The target is a YueH-like family protein from Staphylococcus.

Target sequence: MQIRHLPDDTRVYLHKDDQIHHYFVGIPDYNWSLELTTHVDTCEMKEEIIMHLFTIFDEQKCTQIATRVIEWIDEY

Starting antibody Fv, numbered sequentially along each chain: VH: QITLKESGPTLVKPTQTLTLTCTFSGFDSSGEVWILSWIRQPPGKALEWLASIFWYNGKIYNPSLKSRLTVTKDTSKNQVVLTMTNMDPVDTATYYCARWSDLAFRYWGQGTLVTVSS VL: DIQMTQSPSSLSTSVGDRVTITCRASQDIDDRLAWYQQKPGKAPKLLIYDATTLQSGVASRFSGSGSGTDFTFTISSLQPEDVATYFCQQRFGLPLTFGQGTKLEIK

In silico complex, binder last:
Amino acid sequence: MQIRHLPDDTRVYLHKDDQIHHYFVGIPDYNWSLELTTHVDTCEMKEEIIMHLFTIFDEQKCTQIATRVIEWIDEY
Amino acid sequence: QITLKESGPTLVKPTQTLTLTCTFSGFDSSGEVWILSWIRQPPGKALEWLASIFWYNGKIYNPSLKSRLTVTKDTSKNQVVLTMTNMDPVDTATYYCARWSDLAFRYWGQGTLVTVSS
Amino acid sequence: DIQMTQSPSSLSTSVGDRVTITCRASQDIDDRLAWYQQKPGKAPKLLIYDATTLQSGVASRFSGSGSGTDFTFTISSLQPEDVATYFCQQRFGLPLTFGQGTKLEIK
């Protein structure tokens, strides 16, 4: 389990579970989480993140968050 | 100026498939981020969100209706299309196309009344 | 699904009166609520988002308050052009859901 921070200091929890082939992404301050399969490419992961954030953040923020999460996934 | 306009049949028989088209303008559908939704309102009843389609072709459906709904896009024509199978008289409603922007439905078409009857 | 229950279902009052409409969510939705105005035969129009924020170009007599489960929409002094049905809408979770509406008429 890793803890990362958005530019506004919002905590993001990131965990890779190799046994079930998932990433878990959590943003507790917004009561939000998402499981992402590792069986798709990072472009598809980014799209899935945006599709589950659009009711919480405006479109620009959704894209920024998704981009950062993909960067963190690429660092694993 | 963003505009949305719904088109399609006004009368459908029970069991038939409804196809509605939303034609939009006022934004670059190939270069911008956008989210378009289908929302219906039975006469005198609450609005019901049906589906949303994203600029990258992602789609989300209301789970209660998911088996009956399909949303597609044709950005070359500036169109989004709703298909709803197995229509029933309870599906009689005004159907709206709406754009989700900045955490609300900020742009709406005028709606089209679809009546389902024998 | 998150249910949105409005009260009253209808309201008849006089020009110049203060109007109050309530919306109750079936769970805590924080401030993730919008209010729409819908005139007969027309599409809804956004008035208020994030529970309290007035949409650009909307008259200052409209306001919203509340958070959590209980929300209030207020017209400080009713005008003739305010005859409409008013809806709340939550964005906390999917499916997106709307209140059943409050029909406002002038006595």
């Amino acid at each position: 389990m890793q803890i990362r921070h958005l530019p506004d200091d919002t905590r993001v929890y990131l965990h890779k579970d190799d046994q079930i082939h998932h990433y878990f992404v959590g943003i507790p301050d917004y009561n939000w989480s998402l499981e992402l399969t590792t069986h798709v490419d990072t472009c598809e992961m980014k799209e899935e993140i945006i599709m589950h954030l659009f009711t919480i953040f405006d479109e620009q923020k959704c894209t920024q968050i998704a981009t950062r999460v993909i960067e963190w996934i690429d660092e694993y | 100026q963003i505009t949305l306009k719904e088109s399609g049949p006004t009368l459908v028989k029970p069991t038939q498939t409804l196809t509605l088209t939303c034609t939009f303008s006022g934004f670059d559908s190939s270069g911008e981020v956008w989210i378009l939704s289908w929302i219906r309102q039975p006469p005198g009843k609450a609005l019901e969100w049906l589906a949303s389609i994203f600029w990258y072709n992602g789609k989300i459906y209301n789970p209660s209706l998911k088996s009956r709904l399909t949303v597609t896009k044709d950005t070359s024509k500036n169109q989004v299309v709703l298909t709803m199978t197995n229509m029933d008289p309870v599906d009689t409603a005004t159907y709206y196309c709406a754009r989700w922007s900045d955490l609300a439905f900020r742009y709406w078409g005028q709606g089209t009344l679809v009546t389902v009857s024998s | 699904d998150i249910q949105m229950t409005q009260s009253p279902s209808s309201l008849s009052t006089s020009v110049g009166d203060r109007v109050t409409i309530t919306c109750r969510a079936s769970q805590d939705i924080d401030d993730r609520l919008a209010w729409y105005q819908q005139k007969p035969g027309k599409a809804p129009k956004l008035l208020i988002y994030d529970a309290t924020t007035l949409q650009s170009g909307v008259a200052s007599r409209f306001s919203g308050s509340g958070s959590g489960t209980d929300f209030t929409f207020t017209i400080s002094s009713l005008q003739p052009e305010d005859v409409a049905t008013y809806f709340c809408q939550q964005r906390f979770g999917l499916p997106l859901t709307f209140g059943q509406g409050t029909k406002l008429e002038i006595k």

All structures and binding changes here are computed by a model that assesses predicted interfaces; none is measured.

What happens when the starting design receives heavy-chain D102N + light-chain R91W?

Prediction: The variant is predicted to bind far worse. Heavy-chain Asp102 sits near target Asp58 and Glu59, while light-chain Arg91 hydrogen-bonds to the backbone of target Thr55. The variant cannot be placed reliably on the target, so its contacts are unknown and this comparison singles out neither substitution.

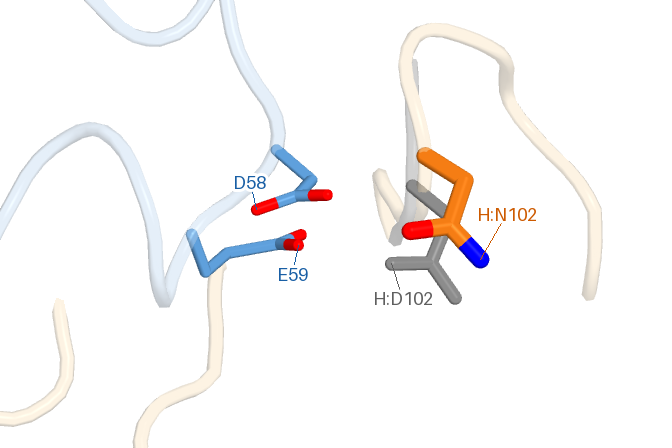
Heavy-chain D102N beside target Asp58 and Glu59, with the old side chain gray, the new one orange and target residues blue. Throughout, dashed lines are the polar contacts of just the one model drawn; some don't hold up in repeat predictions, and the text doesn't count them.

How does the starting design respond to heavy-chain F54V + W100L?

Prediction: Far worse binding is predicted. Originally, heavy-chain Phe54 rests against target Met51 and Phe54, and heavy-chain Trp100 covers target Phe54 and Thr55, hydrogen-bonding to the former's backbone. No dependable structure emerges, but shrinking both aromatic side chains plausibly removes much of the contact with this helix.

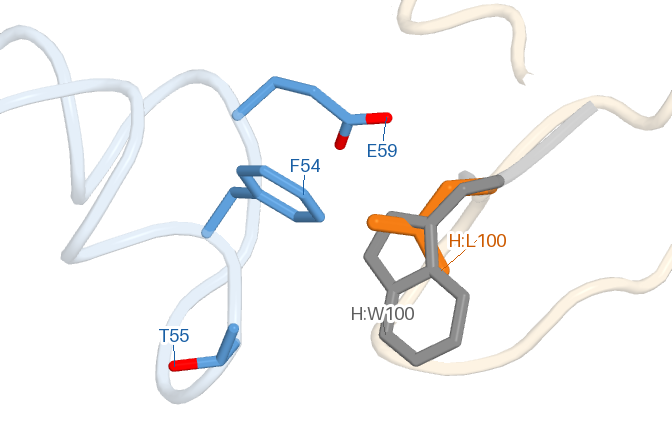
Heavy-chain W100L with target Phe54, Thr55 and Glu59.

What does heavy-chain D102N do alone?

Prediction: Predicted binding is about the same, so the starting sequence remains the working design. Asparagine removes a negative charge near target Asp58 and Glu59 and keeps the backbone hydrogen bond to Glu59. The repulsion apparently costs little, which points to light-chain R91W as the likelier problem in the first variant.

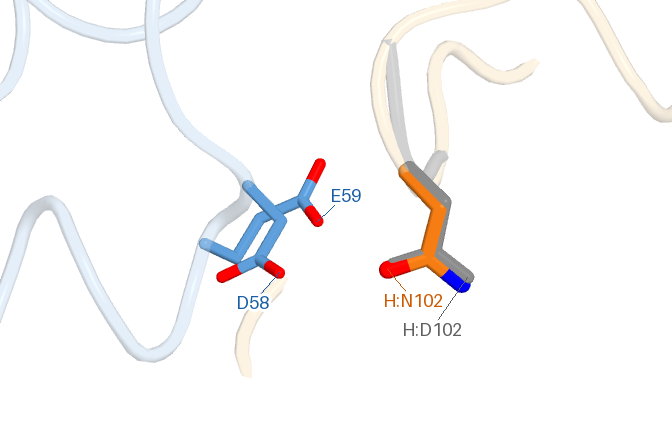
Heavy-chain D102N near target Asp58 and Glu59.

How does heavy-chain G58L + L103D compare with the working design?

Prediction: It is predicted to bind far worse. Heavy-chain Gly58 only grazes target Met51, whereas heavy-chain Leu103 lies along target Thr55, Ile56, Phe57 and Asp58. Aspartate seems poorly suited to that partly hydrophobic, partly acidic stretch, although the variant's placement is uncertain and G58L may contribute.

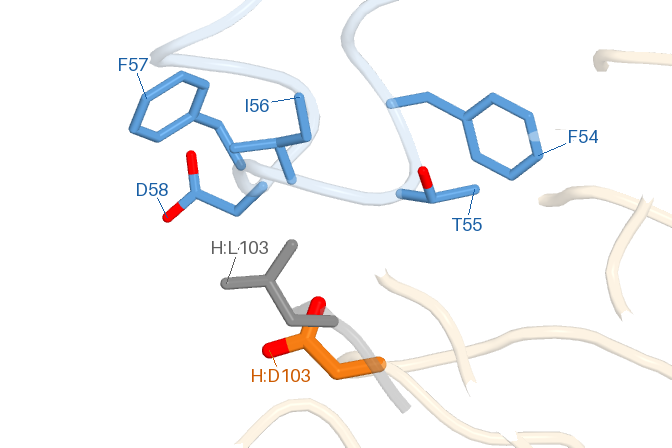
Heavy-chain L103D with the target stretch from Phe54 to Asp58.

What follows from heavy-chain S101K + light-chain R91Y?

Prediction: The pair is predicted to bind about equally well and is not kept. Heavy-chain residue 101 only brushes target Glu59 as either serine or lysine. Light-chain Tyr91 leans on target Thr55, possibly offsetting the loss of arginine's hydrogen bond, while light-chain Leu94 loses contact with target Phe54.

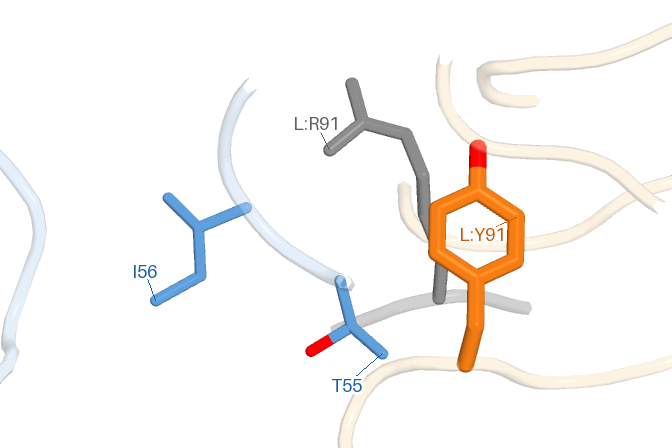
Light-chain R91Y beside target Thr55 and Ile56.

And what of light-chain R91L?

Prediction: This substitution is predicted to bind worse. The hydrogen bond to the backbone of target Thr55 disappears, and leucine scarcely reaches that residue. The position seems to benefit from a definite contact, whether arginine's hydrogen bond or perhaps tyrosine's packing.

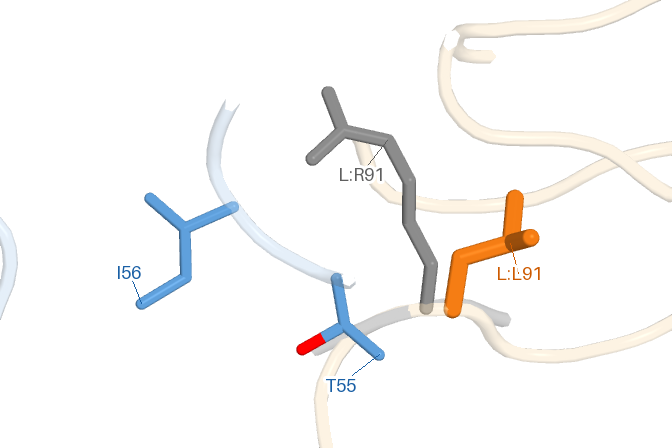
Light-chain R91L with target Thr55 and Ile56.

What is the effect of heavy-chain G58D + I60V?

Prediction: Binding is predicted to be worse. Heavy-chain Val60 still meets target Met51 and Phe54, as isoleucine does. At heavy-chain position 58, glycine's faint contact with target Met51 gives way to a negative charge near target Glu47. Repulsion is a reasonable explanation, though the smaller valine could also matter.

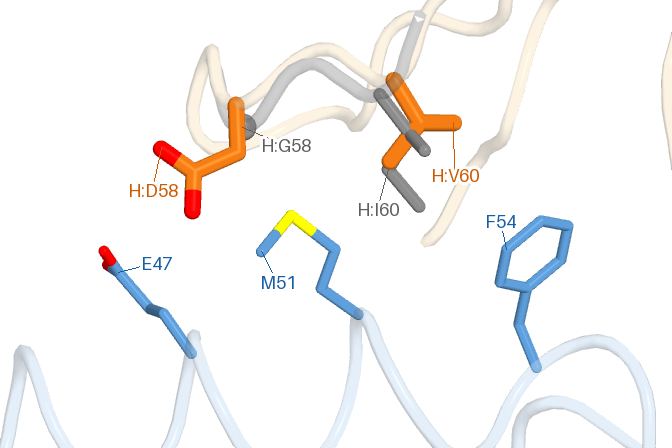
Heavy-chain G58D + I60V with target Glu47, Met51 and Phe54.

How does heavy-chain W100M + light-chain R32W fare?

Prediction: The variant is predicted to bind far worse, and its structure is uncertain. Methionine cannot donate the side-chain hydrogen bond that heavy-chain Trp100 makes to the backbone of target Phe54. Light-chain Arg32 only skims target Tyr30 and Ile56, but a rigid ring there might fit badly. Either substitution could be responsible.

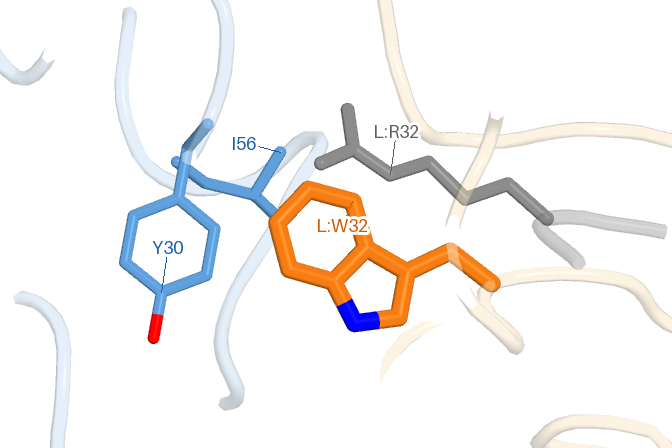
Light-chain R32W near target Tyr30 and Ile56.

What changes with heavy-chain Y56W?

Prediction: It is predicted to bind better and becomes the working design. Tyrosine contacts target Glu47 and Ile50 and hydrogen-bonds to the Glu47 backbone. Tryptophan gives up that bond but keeps both contacts and reaches target Met51, suggesting that broader nonpolar coverage repays the loss. Light-chain Phe92 also gains contact with target Asn31.

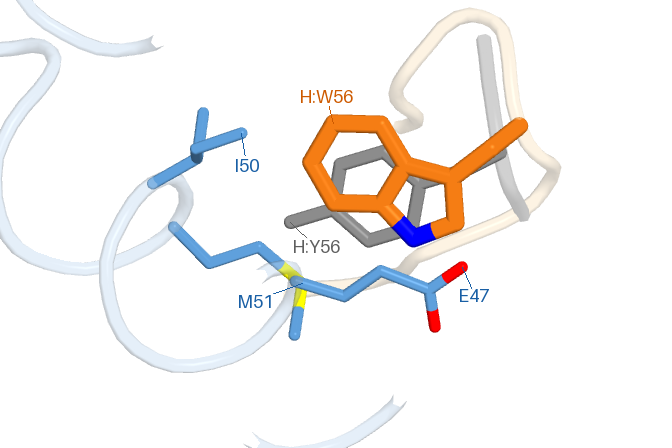
Heavy-chain Y56W with target Glu47, Ile50 and Met51.

With heavy-chain Trp56 in place, what does heavy-chain L103D do alone?

Prediction: Far worse binding is predicted. Leucine's packing along target Thr55 to Asp58 shrinks to glancing contact with Phe57 and Asp58, and heavy-chain Trp100 loses its hydrogen bond. New bonds from light-chain Arg32 and Arg91 to the backbone of target Ile56 do not compensate. This site appears to need a hydrophobic side chain.

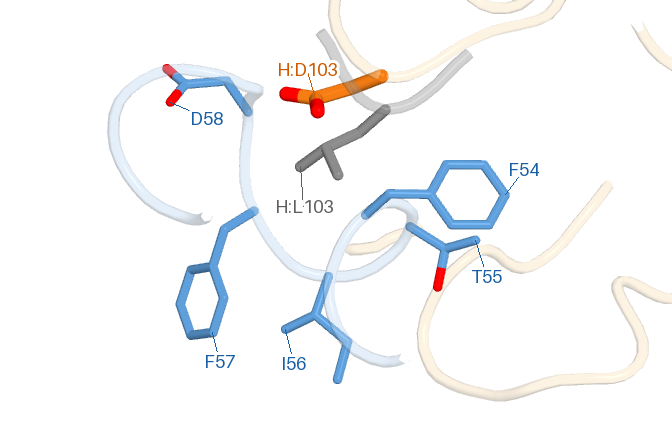
Heavy-chain L103D beside target Thr55, Ile56, Phe57 and Asp58.

What comes of heavy-chain F54Y + I60T?

Prediction: The pair is predicted to bind far worse. In the working design, both residues touch target Met51, and the phenylalanine also meets target Phe54. Each substitution brings a hydroxyl toward this nonpolar patch, where burial could be costly, but there is no trustworthy structure to check that idea against.

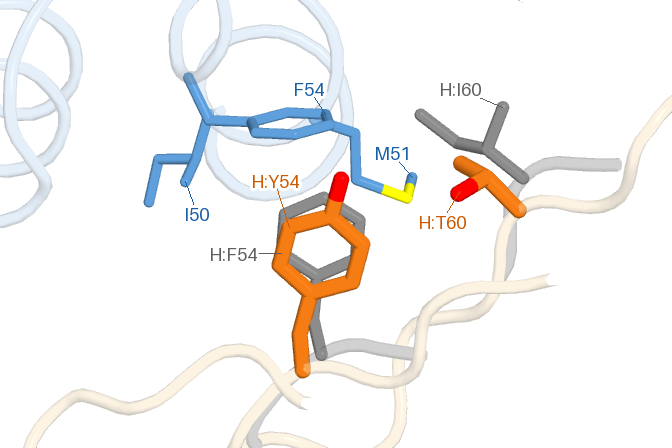
Heavy-chain F54Y + I60T with target Ile50, Met51 and Phe54.

What if the pair is heavy-chain F54Y + W56M instead?

Prediction: This is predicted to bind worse than the working design. Heavy-chain Tyr54 keeps phenylalanine's contacts and adds target Glu47. Heavy-chain Met56 touches Glu47 and bonds to it through the backbone, but lacks tryptophan's contacts with target Ile50 and Met51. The binder shifts, gaining contacts through heavy-chain Trp55 and losing others at target Glu59, so the cause is hard to assign.

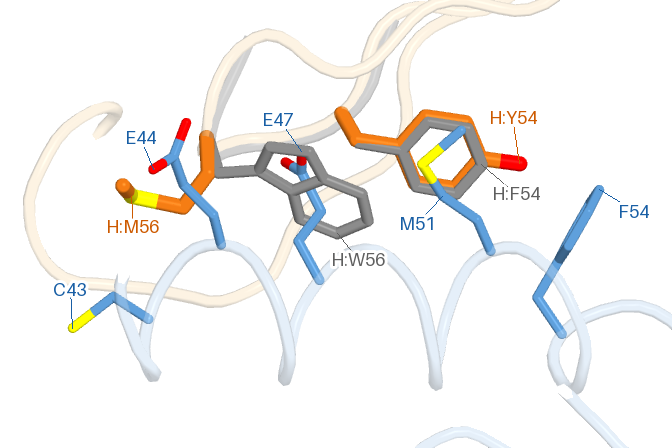
Heavy-chain F54Y + W56M near target Glu47, Met51 and Phe54, with the old binder laid onto the new pose.

How does heavy-chain W100L + D102R compare?

Prediction: Worse binding is predicted. Heavy-chain Arg102 removes the like-charge pairing with target Asp58 and Glu59 and retains the backbone bond to Glu59. Heavy-chain Leu100 still touches target Phe54, but tryptophan's hydrogen bond and contact with target Thr55 are gone. Those losses may outweigh any electrostatic relief.

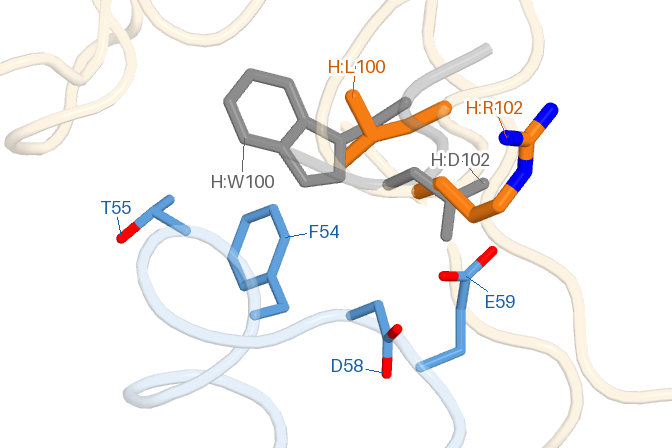
Heavy-chain W100L + D102R with target Phe54, Thr55, Asp58 and Glu59.

What happens with heavy-chain W55A + W56Y?

Prediction: The variant is predicted to bind better, and both substitutions enter the working design. Heavy-chain Trp55 makes only marginal contact with target Ile50 and Thr63. After the change, the backbones of heavy-chain Ala55, Tyr56 and Asn57 all hydrogen-bond to target Glu47. Tyr56 leaves tryptophan's site on target Ile50 and Met51, lying against target Cys43, Glu44 and Glu47 and hydrogen-bonding to target Asp41. Heavy-chain Phe54 picks up target Glu47 and Ile50, while some contacts with target Glu59 are lost.

Since tryptophan is favored at heavy-chain position 56 when Trp55 is its neighbor, the preference seems to depend on context. Removing that bulky neighbor may let the loop settle into an arrangement that suits tyrosine.

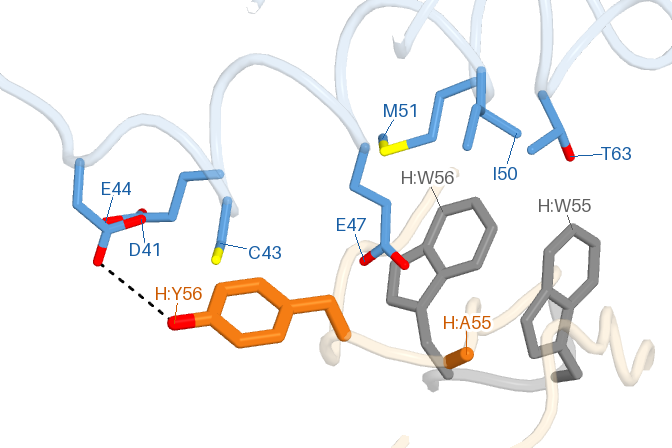
Heavy-chain W55A + W56Y with target Asp41, Cys43, Glu44, Glu47, Ile50 and Met51.

On this working design, what does heavy-chain W100L do by itself?

Prediction: It is predicted to bind far worse. Leucine keeps contact with target Phe54 but loses both the hydrogen bond to its backbone and the packing against target Thr55. Heavy-chain Leu103 also comes away from Thr55. Here the loss belongs to W100L alone, suggesting that tryptophan's broad ring and its NH group anchor this region.

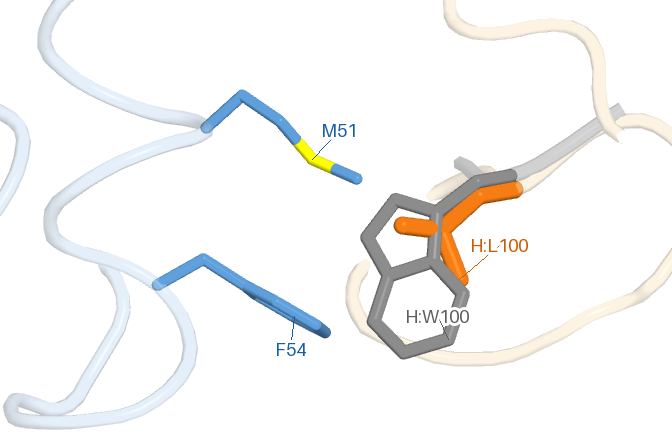
Heavy-chain W100L near target Met51 and Phe54, with the old binder laid onto the new pose.

What is the effect of heavy-chain N57D?

Prediction: Binding is predicted to be worse. The backbone bond to target Glu47 survives, but neighboring heavy-chain Tyr56 loses its hydrogen bond to target Asp41 and its contact with target Glu44. An added negative charge plausibly pushes the loop away from this acidic patch.

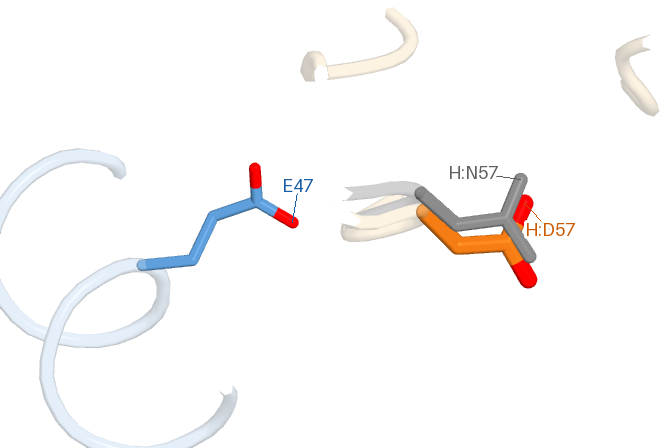
Heavy-chain N57D beside target Glu47.

How does heavy-chain N57K + light-chain F92E fare?

Prediction: The pair is predicted to bind better and is carried into the working design. Heavy-chain Lys57 keeps the backbone bond to target Glu47 and lies against target Glu44, forming a salt bridge, although heavy-chain Tyr56 no longer packs against Glu47. Light-chain residue 92 has no consistent target contact before or after. The salt bridge is the likelier explanation and fits the opposite outcome with aspartate, but neither substitution is tested alone.

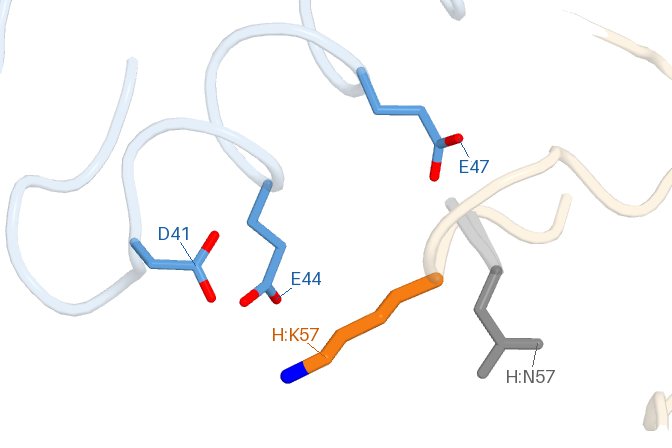
Heavy-chain N57K with target Asp41, Glu44 and Glu47.

This working design is the best of the series and is predicted to bind far better than the start. It carries heavy-chain W55A + N57K and light-chain F92E, with heavy-chain position 56 back at its original tyrosine.

Final design: VH: QITLKESGPTLVKPTQTLTLTCTFSGFDSSGEVWILSWIRQPPGKALEWLASIFAYKGKIYNPSLKSRLTVTKDTSKNQVVLTMTNMDPVDTATYYCARWSDLAFRYWGQGTLVTVSS VL: DIQMTQSPSSLSTSVGDRVTITCRASQDIDDRLAWYQQKPGKAPKLLIYDATTLQSGVASRFSGSGSGTDFTFTISSLQPEDVATYFCQQREGLPLTFGQGTKLEIK

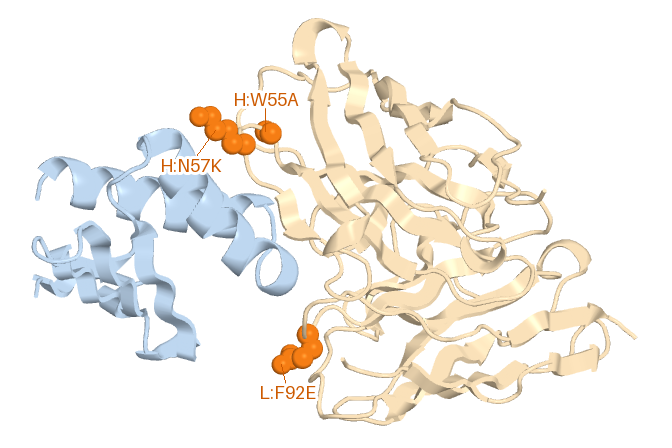
The whole final complex, with the target pale blue, the binder pale orange and side chains that differ from the start as orange spheres.

For this target, the predictions favor a hydrophobic core on the helix bearing target Ile50, Met51, Phe54 and Thr55. Heavy-chain Trp100 supplies a large ring and a hydrogen bond to the target backbone, and heavy-chain Leu103 supplies nonpolar packing that extends into the adjoining loop. Heavy-chain Phe54 and Ile60 add aromatic and aliphatic contact, while light-chain position 91 suits a side chain that engages target Thr55, as arginine does.

At the acidic patch of target Asp41, Glu44 and Glu47, the favored arrangement is a small residue at heavy-chain position 55, tyrosine at 56 and a positive side chain at 57, with the loop backbone from 55 to 58 bonding to Glu47. Neutralizing heavy-chain Asp102 offers no evident gain. The predictions disfavor shrinking heavy-chain Trp100, placing aspartate at heavy-chain position 57 or 103, and putting leucine at light-chain position 91. On the less certain evidence of paired substitutions, they also disfavor aspartate at heavy-chain position 58, hydroxyls or smaller side chains at heavy-chain positions 54 and 60, and tryptophan at light-chain position 91.